# Substitutions in a minibinder against a bacterial bAvd-like protein

The target was a bAvd-like domain-containing protein from bacteria.

Target sequence: MAQYQHLPIYKTAYDLLVELMNTTKDFPRDFKFSLGEKIQNHVIELLVLIYKANSTKDKKDFICEIINQVQFLDLFLRISFDLKIIPQARYCALIEKTYSIAKQAQGWLKSSFEIEPEPAYAKV

Starting binder sequence: SIARRRFNYFAKKLIAILEKDPKDITKKEIKKAYSYYINLIIIMKHDREFEEEFPKISARFQEVIKPLAQ

Predicted starting complex, target first:
């Protein structure tokens, strides 16, 4: 497992992806290939964008798109909750993760102009 | 501000539940606590004013409410 750069945003997004894949596979058939598929596509794209942003010097456009993908996920998760496809506790846990990702992306965008957010590693 | 009033409202309501003895927190109150906490997260996504206040509330929610919802 190459941890060439262990971004906290990547870890959070990966955990979100795993949770959403498990959540959407249990969607009712009426929603699986519409709402469920949209959620899956957007969370996959989120991971791809984090990879791309980490791999380039001029990362601002990728980070802005990360923020956009989080907004789409928030929309589809809210719809899933309002339709009672996902229960309240699950919805809460999911939007905690999207909030964390959005906050980290905003910090990453800010540091792409100045300095990097620090607590990189290791010792907690 | 309107965001400050909304945050204070949901935070105060949530804290009132969090301060109870865990054995006294009803299932109805657990659902209310989730609702208040979700609203705080939604406010936080649109307003960074509360970045220093929210983590303390979130830590208490994780400690008190999530175990009861199991």
């Amino acid at each position: 497992m190459a941890q060439y750069q262990h971004l906290p945003i990547y870890k959070t997004a990966y955990d979100l992806l795993v949770e959403l894949m498990n959540t959407t596979k249990d969607f009712p058939r009426d929603f699986k290939f519409s709402l469920g598929e949209k959620i899956q596509n957007h969370v996959i794209e989120l991971l791809v964008l984090i990879y791309k942003a980490n791999s380039t010097k001029d990362k601002k456009d990728f980070i802005c798109e990360i923020i956009n993908q989080v907004q789409f996920l928030d929309l589809f998760l809210r719809i899933s909750f309002d339709l009672k496809i996902i229960p309240q506790a699950r919805y809460c846990a999911l939007i905690e993760k999207t909030y964390s990702i959005a906050k980290q992306a905003q910090g990453w965008l800010k540091s792409s102009f100045e300095i990097e957010p620090e607590p990189a590693y290791a010792k907690v | 501000s309107i965001a400050r009033r909304r945050f204070n409202y949901f935070a105060k309501k949530l804290i009132a539940i969090l301060e109870k003895d865990p054995k006294d927190i009803t299932k109805k109150e657990i659902k209310k606590a989730y609702s208040y906490y979700i609203n705080l997260i939604i406010i936080m996504k649109h307003d960074r004013e509360f970045e220093e206040e929210f983590p303390k509330i979130s830590a208490r929610f994780q400690e008190v409410i999530k175990p009861l919802a199991q």

All structures and effects on binding described here came from computational prediction, not from laboratory measurement.

## 1. Gln62Ile

Made in the starting binder, the first template, Gln62Ile was predicted to compromise binding severely. Gln62, in helix 3, had donated a hydrogen bond to target Glu96, which isoleucine cannot do. The mutant could not be placed reliably on the target, suggesting that this polar contact mattered, and it was discarded.

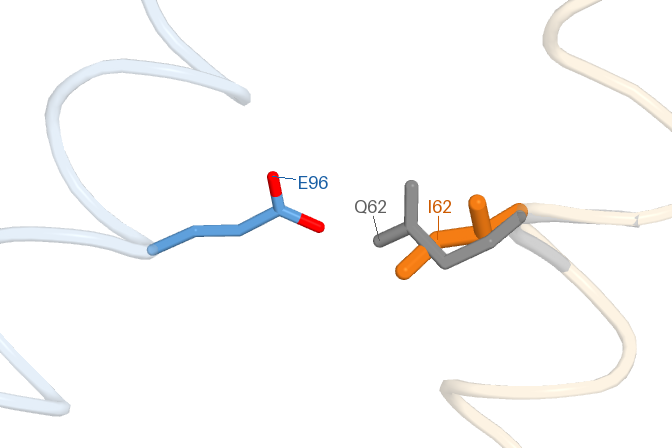
Gln62Ile laid onto the template's pose, with the old side chain in gray, the new one in orange and target Glu96 in blue. Each close-up shows one of several predicted models, with close polar atoms joined by dashes; the text goes by what most predictions agree on, which may be fewer bonds.

## 2. Tyr34Ile and Lys66Ala

Once Tyr34Ile and Lys66Ala were introduced, the modelled interaction weakened greatly. Tyr34, in helix 2, had rested against target Gln88, Ala89 and Cys92, while Lys66, in helix 3, had formed a salt bridge with target Glu96. Losing either the broad ring or the charge could explain why no dependable complex emerged. The template was kept.

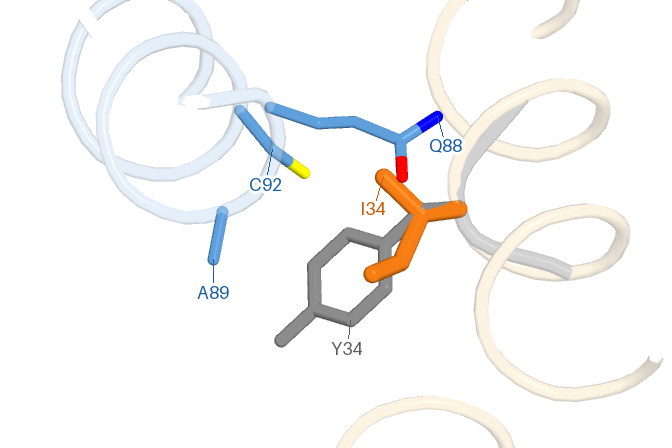
Tyr34Ile overlaid on the template's pose beside target Gln88, Ala89 and Cys92.

## 3. Tyr37His and Lys66Tyr

In a word, the prediction for Tyr37His with Lys66Tyr was worse. Tyr37, in helix 2, had lain against target Cys92 and Glu96, hydrogen bonding to the latter. The pair thus shortened one partner of that glutamate and removed the charge of another. The new contacts were uncertain, and neither substitution was retained.

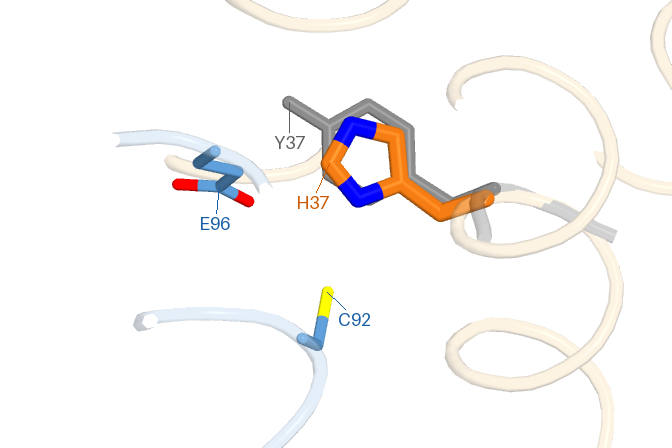
Tyr37His with target Cys92 and Glu96.

## 4. Tyr34Leu and Phe61Met

The Tyr34Leu, Phe61Met mutant was expected to bind far more loosely than the template and was dropped. Its position on the target was unresolved. Phe61, in helix 3, had only grazed target Cys92, so the more extensive contact of binder Tyr34 seemed the likelier loss, although neither change was tested alone.

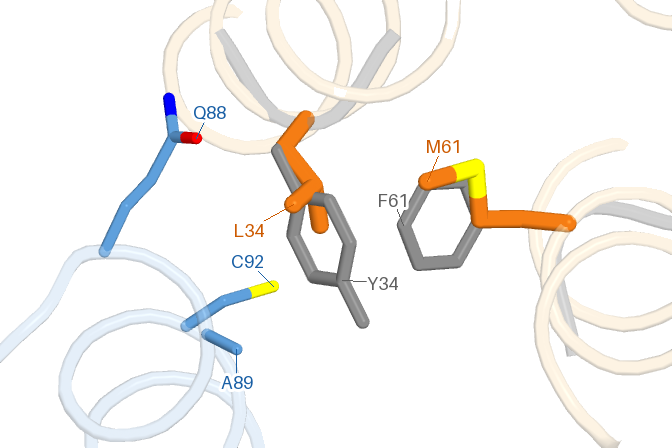
Tyr34Leu and Phe61Met overlaid on the template's pose near target Gln88, Ala89 and Cys92.

## 5. Phe54Ile and Lys66Ile

After Phe54Ile and Lys66Ile, computed binding moved sharply downward. Helix 3 lost both the ring that met target Tyr99 and the charge paired with target Glu96. Isoleucine presumably replaced one or both poorly, and the mutant, lacking a trustworthy bound structure, was set aside.

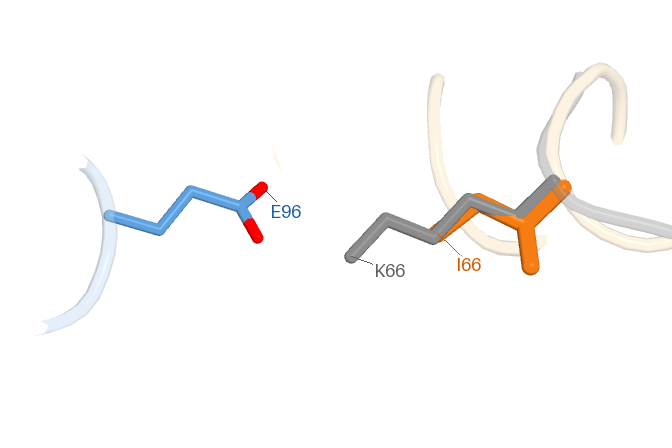
Lys66Ile overlaid on the template's pose beside target Glu96.

## 6. Tyr34Gln and Tyr37His

Tyr34Gln with Tyr37His rendered the binder much less potent in predicted binding. Both tyrosines had contacted target Cys92. Their replacements can form hydrogen bonds but offer less nonpolar surface, which may explain why no convincing complex was found. The template stood.

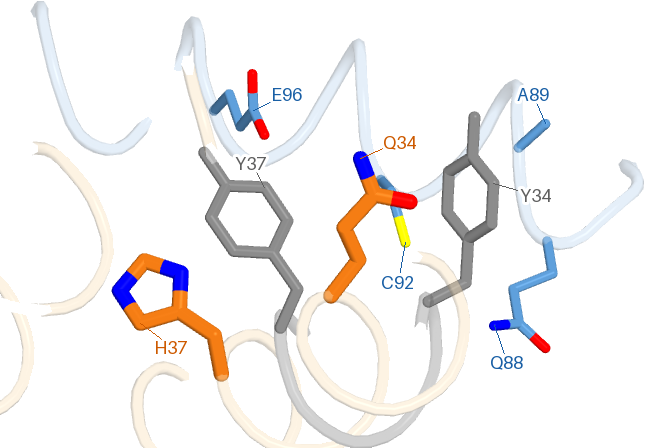
Tyr34Gln and Tyr37His with target Gln88, Ala89, Cys92 and Glu96.

## 7. Ile42His and His46Phe

If Ile42His and His46Phe were made, the model indicated, binding would be greatly improved. Neither original residue had held a steady target contact. His42, in helix 2, now brushed target Arg78, Tyr91 and Ile95, and Phe46, in the following loop, just reached target Gln71. The wider footprint may have helped, though such light contacts hardly explained so large a gain, especially as binder Arg48 now approached the like-charged target Lys110. This mutant became the template.

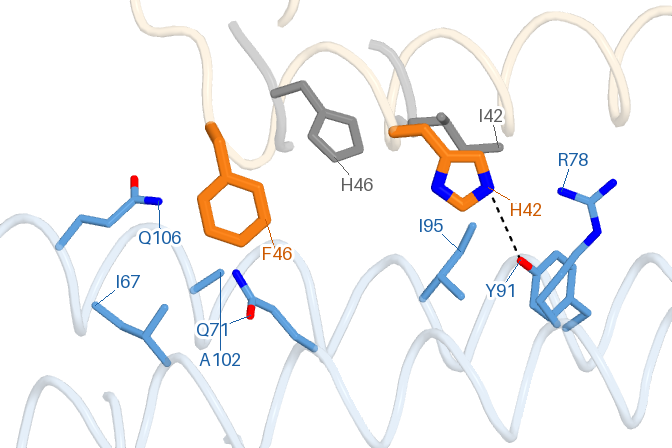
Ile42His and His46Phe among target residues including Gln71, Arg78, Tyr91 and Ile95.

## 8. Lys31Ser

Once Lys31Ser was introduced, the predicted interaction persisted essentially unaltered. This helix 2 position kept its backbone hydrogen bond to target Gln88, a contact that evidently did not require lysine. Serine added another hydrogen bond to the same residue without clear benefit and was not carried forward.

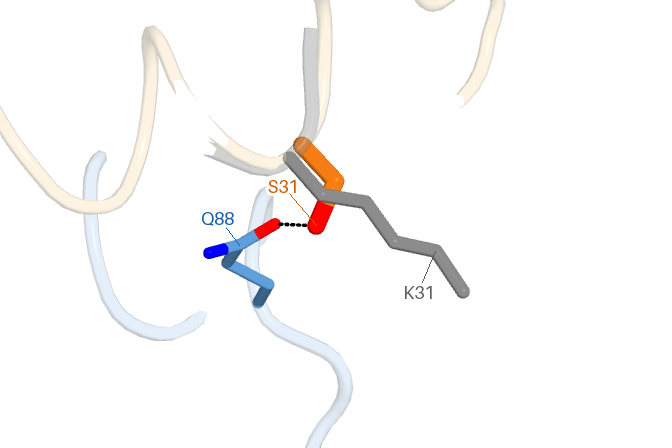
Lys31Ser with target Gln88.

## 9. Ile38Glu and Phe46Glu

The computed verdict on Ile38Glu with Phe46Glu was, in short, far worse. Ile38, in helix 2, had nestled against target Tyr91, Cys92 and Ile95, a largely nonpolar patch where burying a carboxylate would probably be costly. The binder's loop also lost its aromatic ring. No reliable arrangement emerged, and both substitutions were rejected.

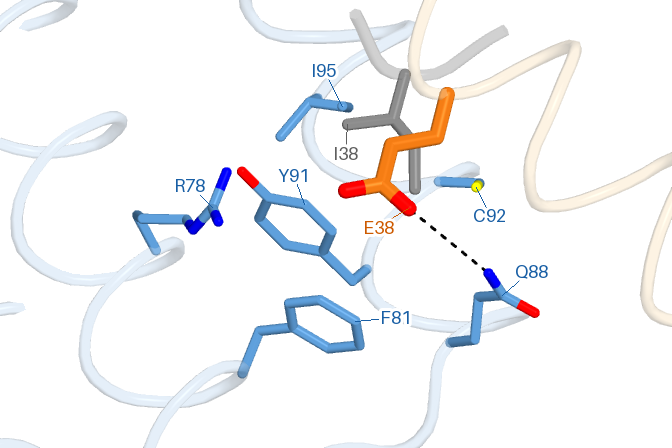
Ile38Glu among target residues including Tyr91, Cys92 and Ile95.

## 10. His42Phe

The His42Phe mutant was predicted to bind far more loosely than the template. Where histidine had lightly met target Arg78, Tyr91 and Ile95, phenylalanine pressed against target Asp74 and Ile95, and binder Ile38 lost its hold on that isoleucine. The larger, nonpolar ring may have disturbed its neighbour while offering the aspartate no polar partner. His42 stayed.

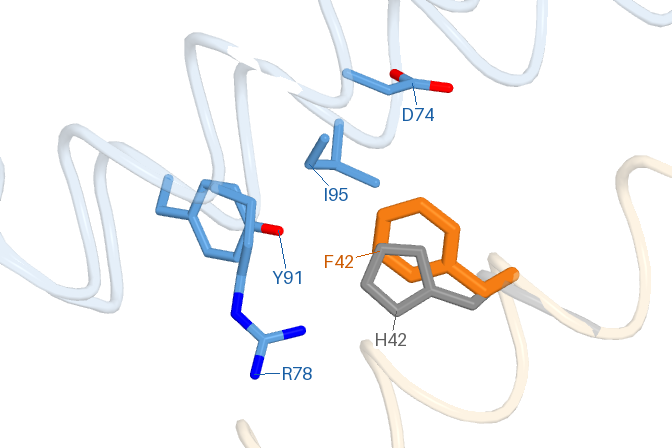
His42Phe with target Asp74, Arg78, Tyr91 and Ile95.

## 11. His42Asp and Lys66Glu

According to the model, His42Asp with Lys66Glu moved binding steeply downward. Reversing the charge at binder position 66 plausibly turned the salt bridge with target Glu96 into repulsion. Without a credible complex, the effect of aspartate near target Arg78 and Ile95 could not be judged. Neither change was kept.

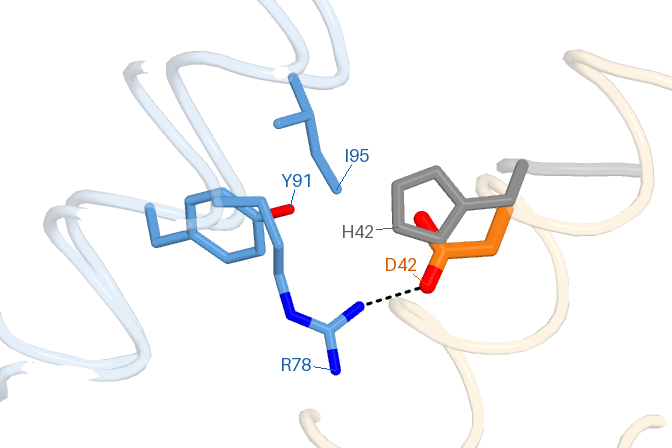
His42Asp with target Arg78, Tyr91 and Ile95.

## 12. Tyr34Asp and Lys45Met

Tyr34Asp with Lys45Met left the binder with far lower predicted affinity. Lys45, in helix 2, had contacted target Tyr99, formed a salt bridge with target Asp74, and made a hydrogen bond to target Thr98 and a backbone one to target Gln106. Methionine removed its charge, while aspartate replaced the ring covering target Cys92. The binding mode was undefined, the two effects were inseparable here, and the template remained.

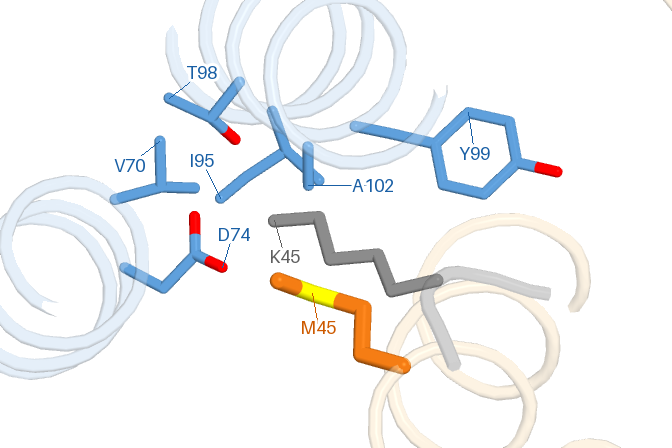
Lys45Met among target residues including Asp74, Thr98 and Tyr99.

## 13. Ile41Val and Lys45Leu

If Ile41Val and Lys45Leu were made, binding was expected to suffer badly. Ile41, in helix 2, had fitted against target Ile95, Glu96 and Tyr99. The shorter valine may have underfilled that space, and leucine could not pair with target Asp74. No settled structure was available to distinguish these explanations, and the mutant was abandoned.

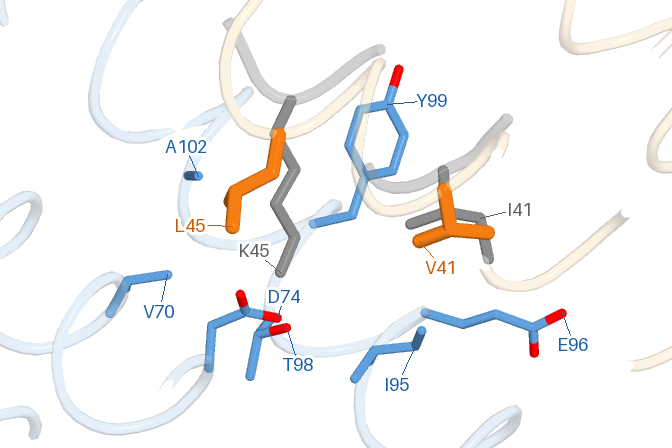
Lys45Leu and Ile41Val among target residues including Asp74, Ile95, Glu96 and Tyr99.

## 14. Lys45Met and Glu51Asp

Once Lys45Met and Glu51Asp were introduced, the modelled interaction strengthened. Met45 gave up the lysine's polar bonds and lay against target Asp74 and Ile95. Asp51, in helix 3, skimmed target Tyr99 as well as Lys103, which the glutamate had also grazed. Binder His42 settled against target Arg78, while binder Ile41 drew away from target Tyr99.

Neither substitution could be credited alone, but the salt bridge to target Asp74 appeared dispensable, pointing to Tyr34Asp as the likelier problem in mutant 12. This mutant became the template.

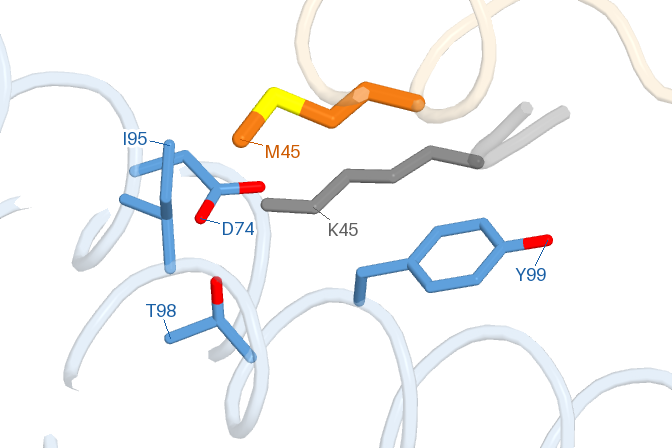
Lys45Met with target Asp74, Ile95, Thr98 and Tyr99.

## 15. Ser35Met and Gln62Lys

Put briefly, Ser35Met with Gln62Lys was predicted to be much worse. Position 35, in helix 2, remained in marginal contact with target Gln88. Lys62 lost the glutamine's hydrogen bond to target Glu96 and scarcely met that residue, despite its opposite charge. Together with mutant 1, this suggested that glutamine's particular geometry mattered. The pair was discarded.

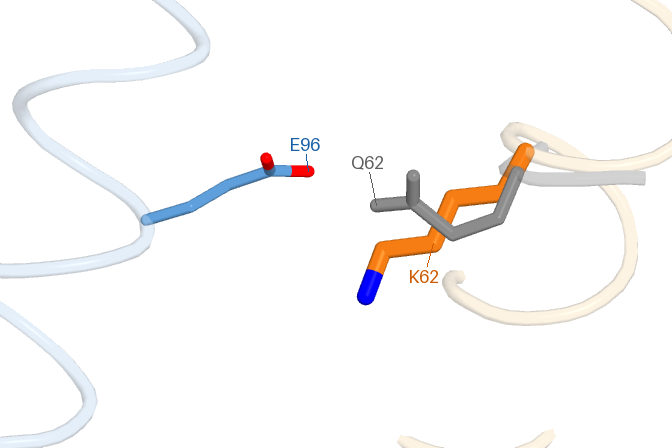
Gln62Lys with target Glu96.

## 16. Ser35Asp and Met45Lys

The Ser35Asp, Met45Lys mutant was computed to bind more loosely than the template. Asp35, like serine, only brushed target Gln88. Lys45 recovered its bonds to target Asp74, Thr98 and Gln106, and binder Met44 and Asp51 gained bonds to target Lys103, but binder His42 lost its packing with target Arg78. The added polar bonds may not have repaid the cost of shedding water, or Asp35 may have been unfavorable. Met45 was retained.

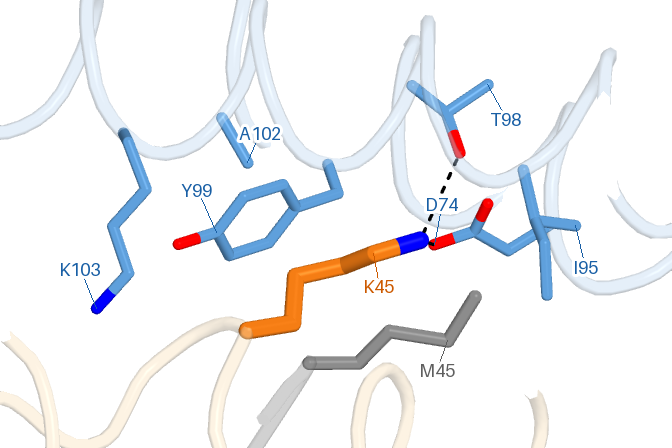
Met45Lys among target residues including Asp74, Thr98, Tyr99 and Lys103.

## 17. Ile38Leu and His42Glu

Following Ile38Leu and His42Glu, modelled binding fell far below the template's. Leucine altered the branching of the side chain facing target Tyr91, Cys92 and Ile95. Glutamate removed a ring that by now leaned on target Arg78 and hydrogen bonded to target Tyr91. Either could have spoiled the fit, and the mutant, with no clear binding mode, was dropped.

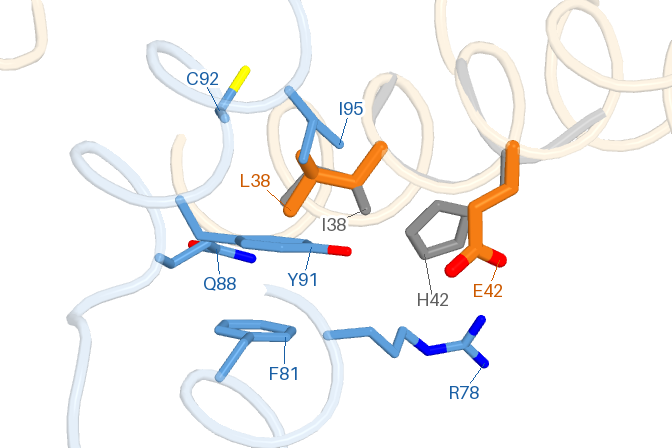
Ile38Leu and His42Glu overlaid on the template's pose near target Arg78, Tyr91, Cys92 and Ile95.

## 18. Ile38Trp

Ile38Trp rendered the binder far weaker in the prediction. Although hydrophobic, tryptophan was probably too bulky for the space isoleucine had occupied against target Tyr91, Cys92 and Ile95. Its contacts could not be assigned with confidence, and Ile38 stayed.

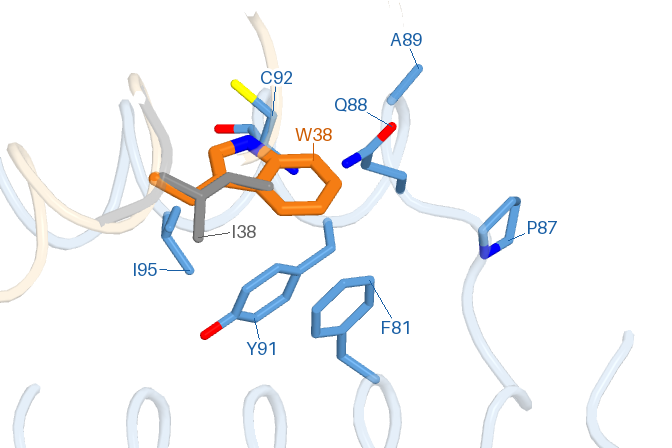
Ile38Trp overlaid on the template's pose among target residues including Tyr91, Cys92 and Ile95.

## 19. Met44Ser

If Met44Ser were made, the model indicated, binding would improve substantially. Met44, in helix 2, had rested on target Tyr99, whereas Ser44 made a backbone hydrogen bond to target Lys103. Binder Ile41 shifted from target Glu96 to Tyr99, binder Met45 moved from target Ile95 to Thr98 and Tyr99, and binder His42 released target Arg78. The smaller side chain apparently let its neighbours close around target Tyr99. The substitution was kept.

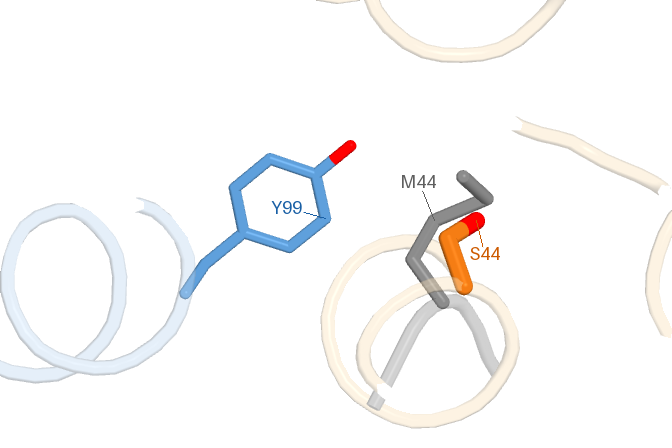
Met44Ser with target Tyr99.

## The final design and the target's preferences

The best design combined Ile42His, Met44Ser, Lys45Met, His46Phe and Glu51Asp. Its interface was modelled with confidence, and its predicted binding far exceeded that of the starting binder.

Final binder sequence: SIARRRFNYFAKKLIAILEKDPKDITKKEIKKAYSYYINLIHISMFDREFDEEFPKISARFQEVIKPLAQ

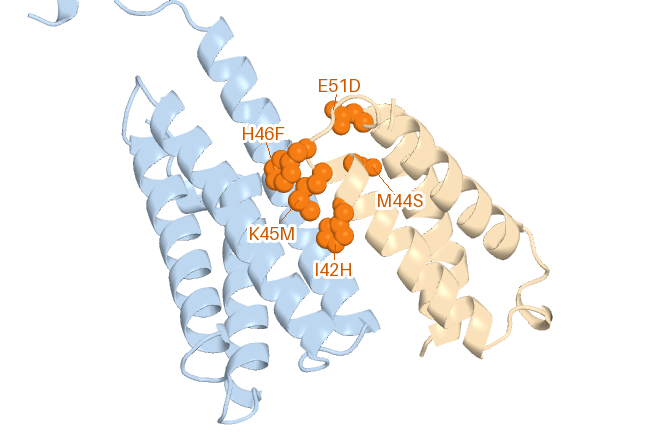
The final complex, with the target pale blue, the binder pale orange and side chains that differ from the start as orange spheres.

The predictions favored a closely fitted face on binder helix 2: aromatic Tyr34 and Tyr37 around target Cys92, Ile38 against target Tyr91 and Ile95, and Ile41 against target Ile95 and Tyr99, with binder Phe54 also meeting that last tyrosine. They favored surrounding target Glu96 with hydrogen bonds from binder Tyr37 and Gln62 and a positive charge from binder Lys66. Of these binder positions, only 38 and 62 were varied alone.

Elsewhere on the binder, the preferred combination was a polar ring at 42 to bond with target Tyr91, a small residue at 44, methionine at 45 beside target Thr98 and Tyr99, phenylalanine at 46 against target Ile67, Gln71 and Ala102, and aspartate at 51 paired with target Lys103. Position 31 accepted lysine or serine.

The predictions disfavored tryptophan at binder position 38, phenylalanine at 42 and isoleucine at 62, along with every double mutant that replaced Tyr34, Tyr37 or Lys66 or placed an acidic side chain at 38 or 42.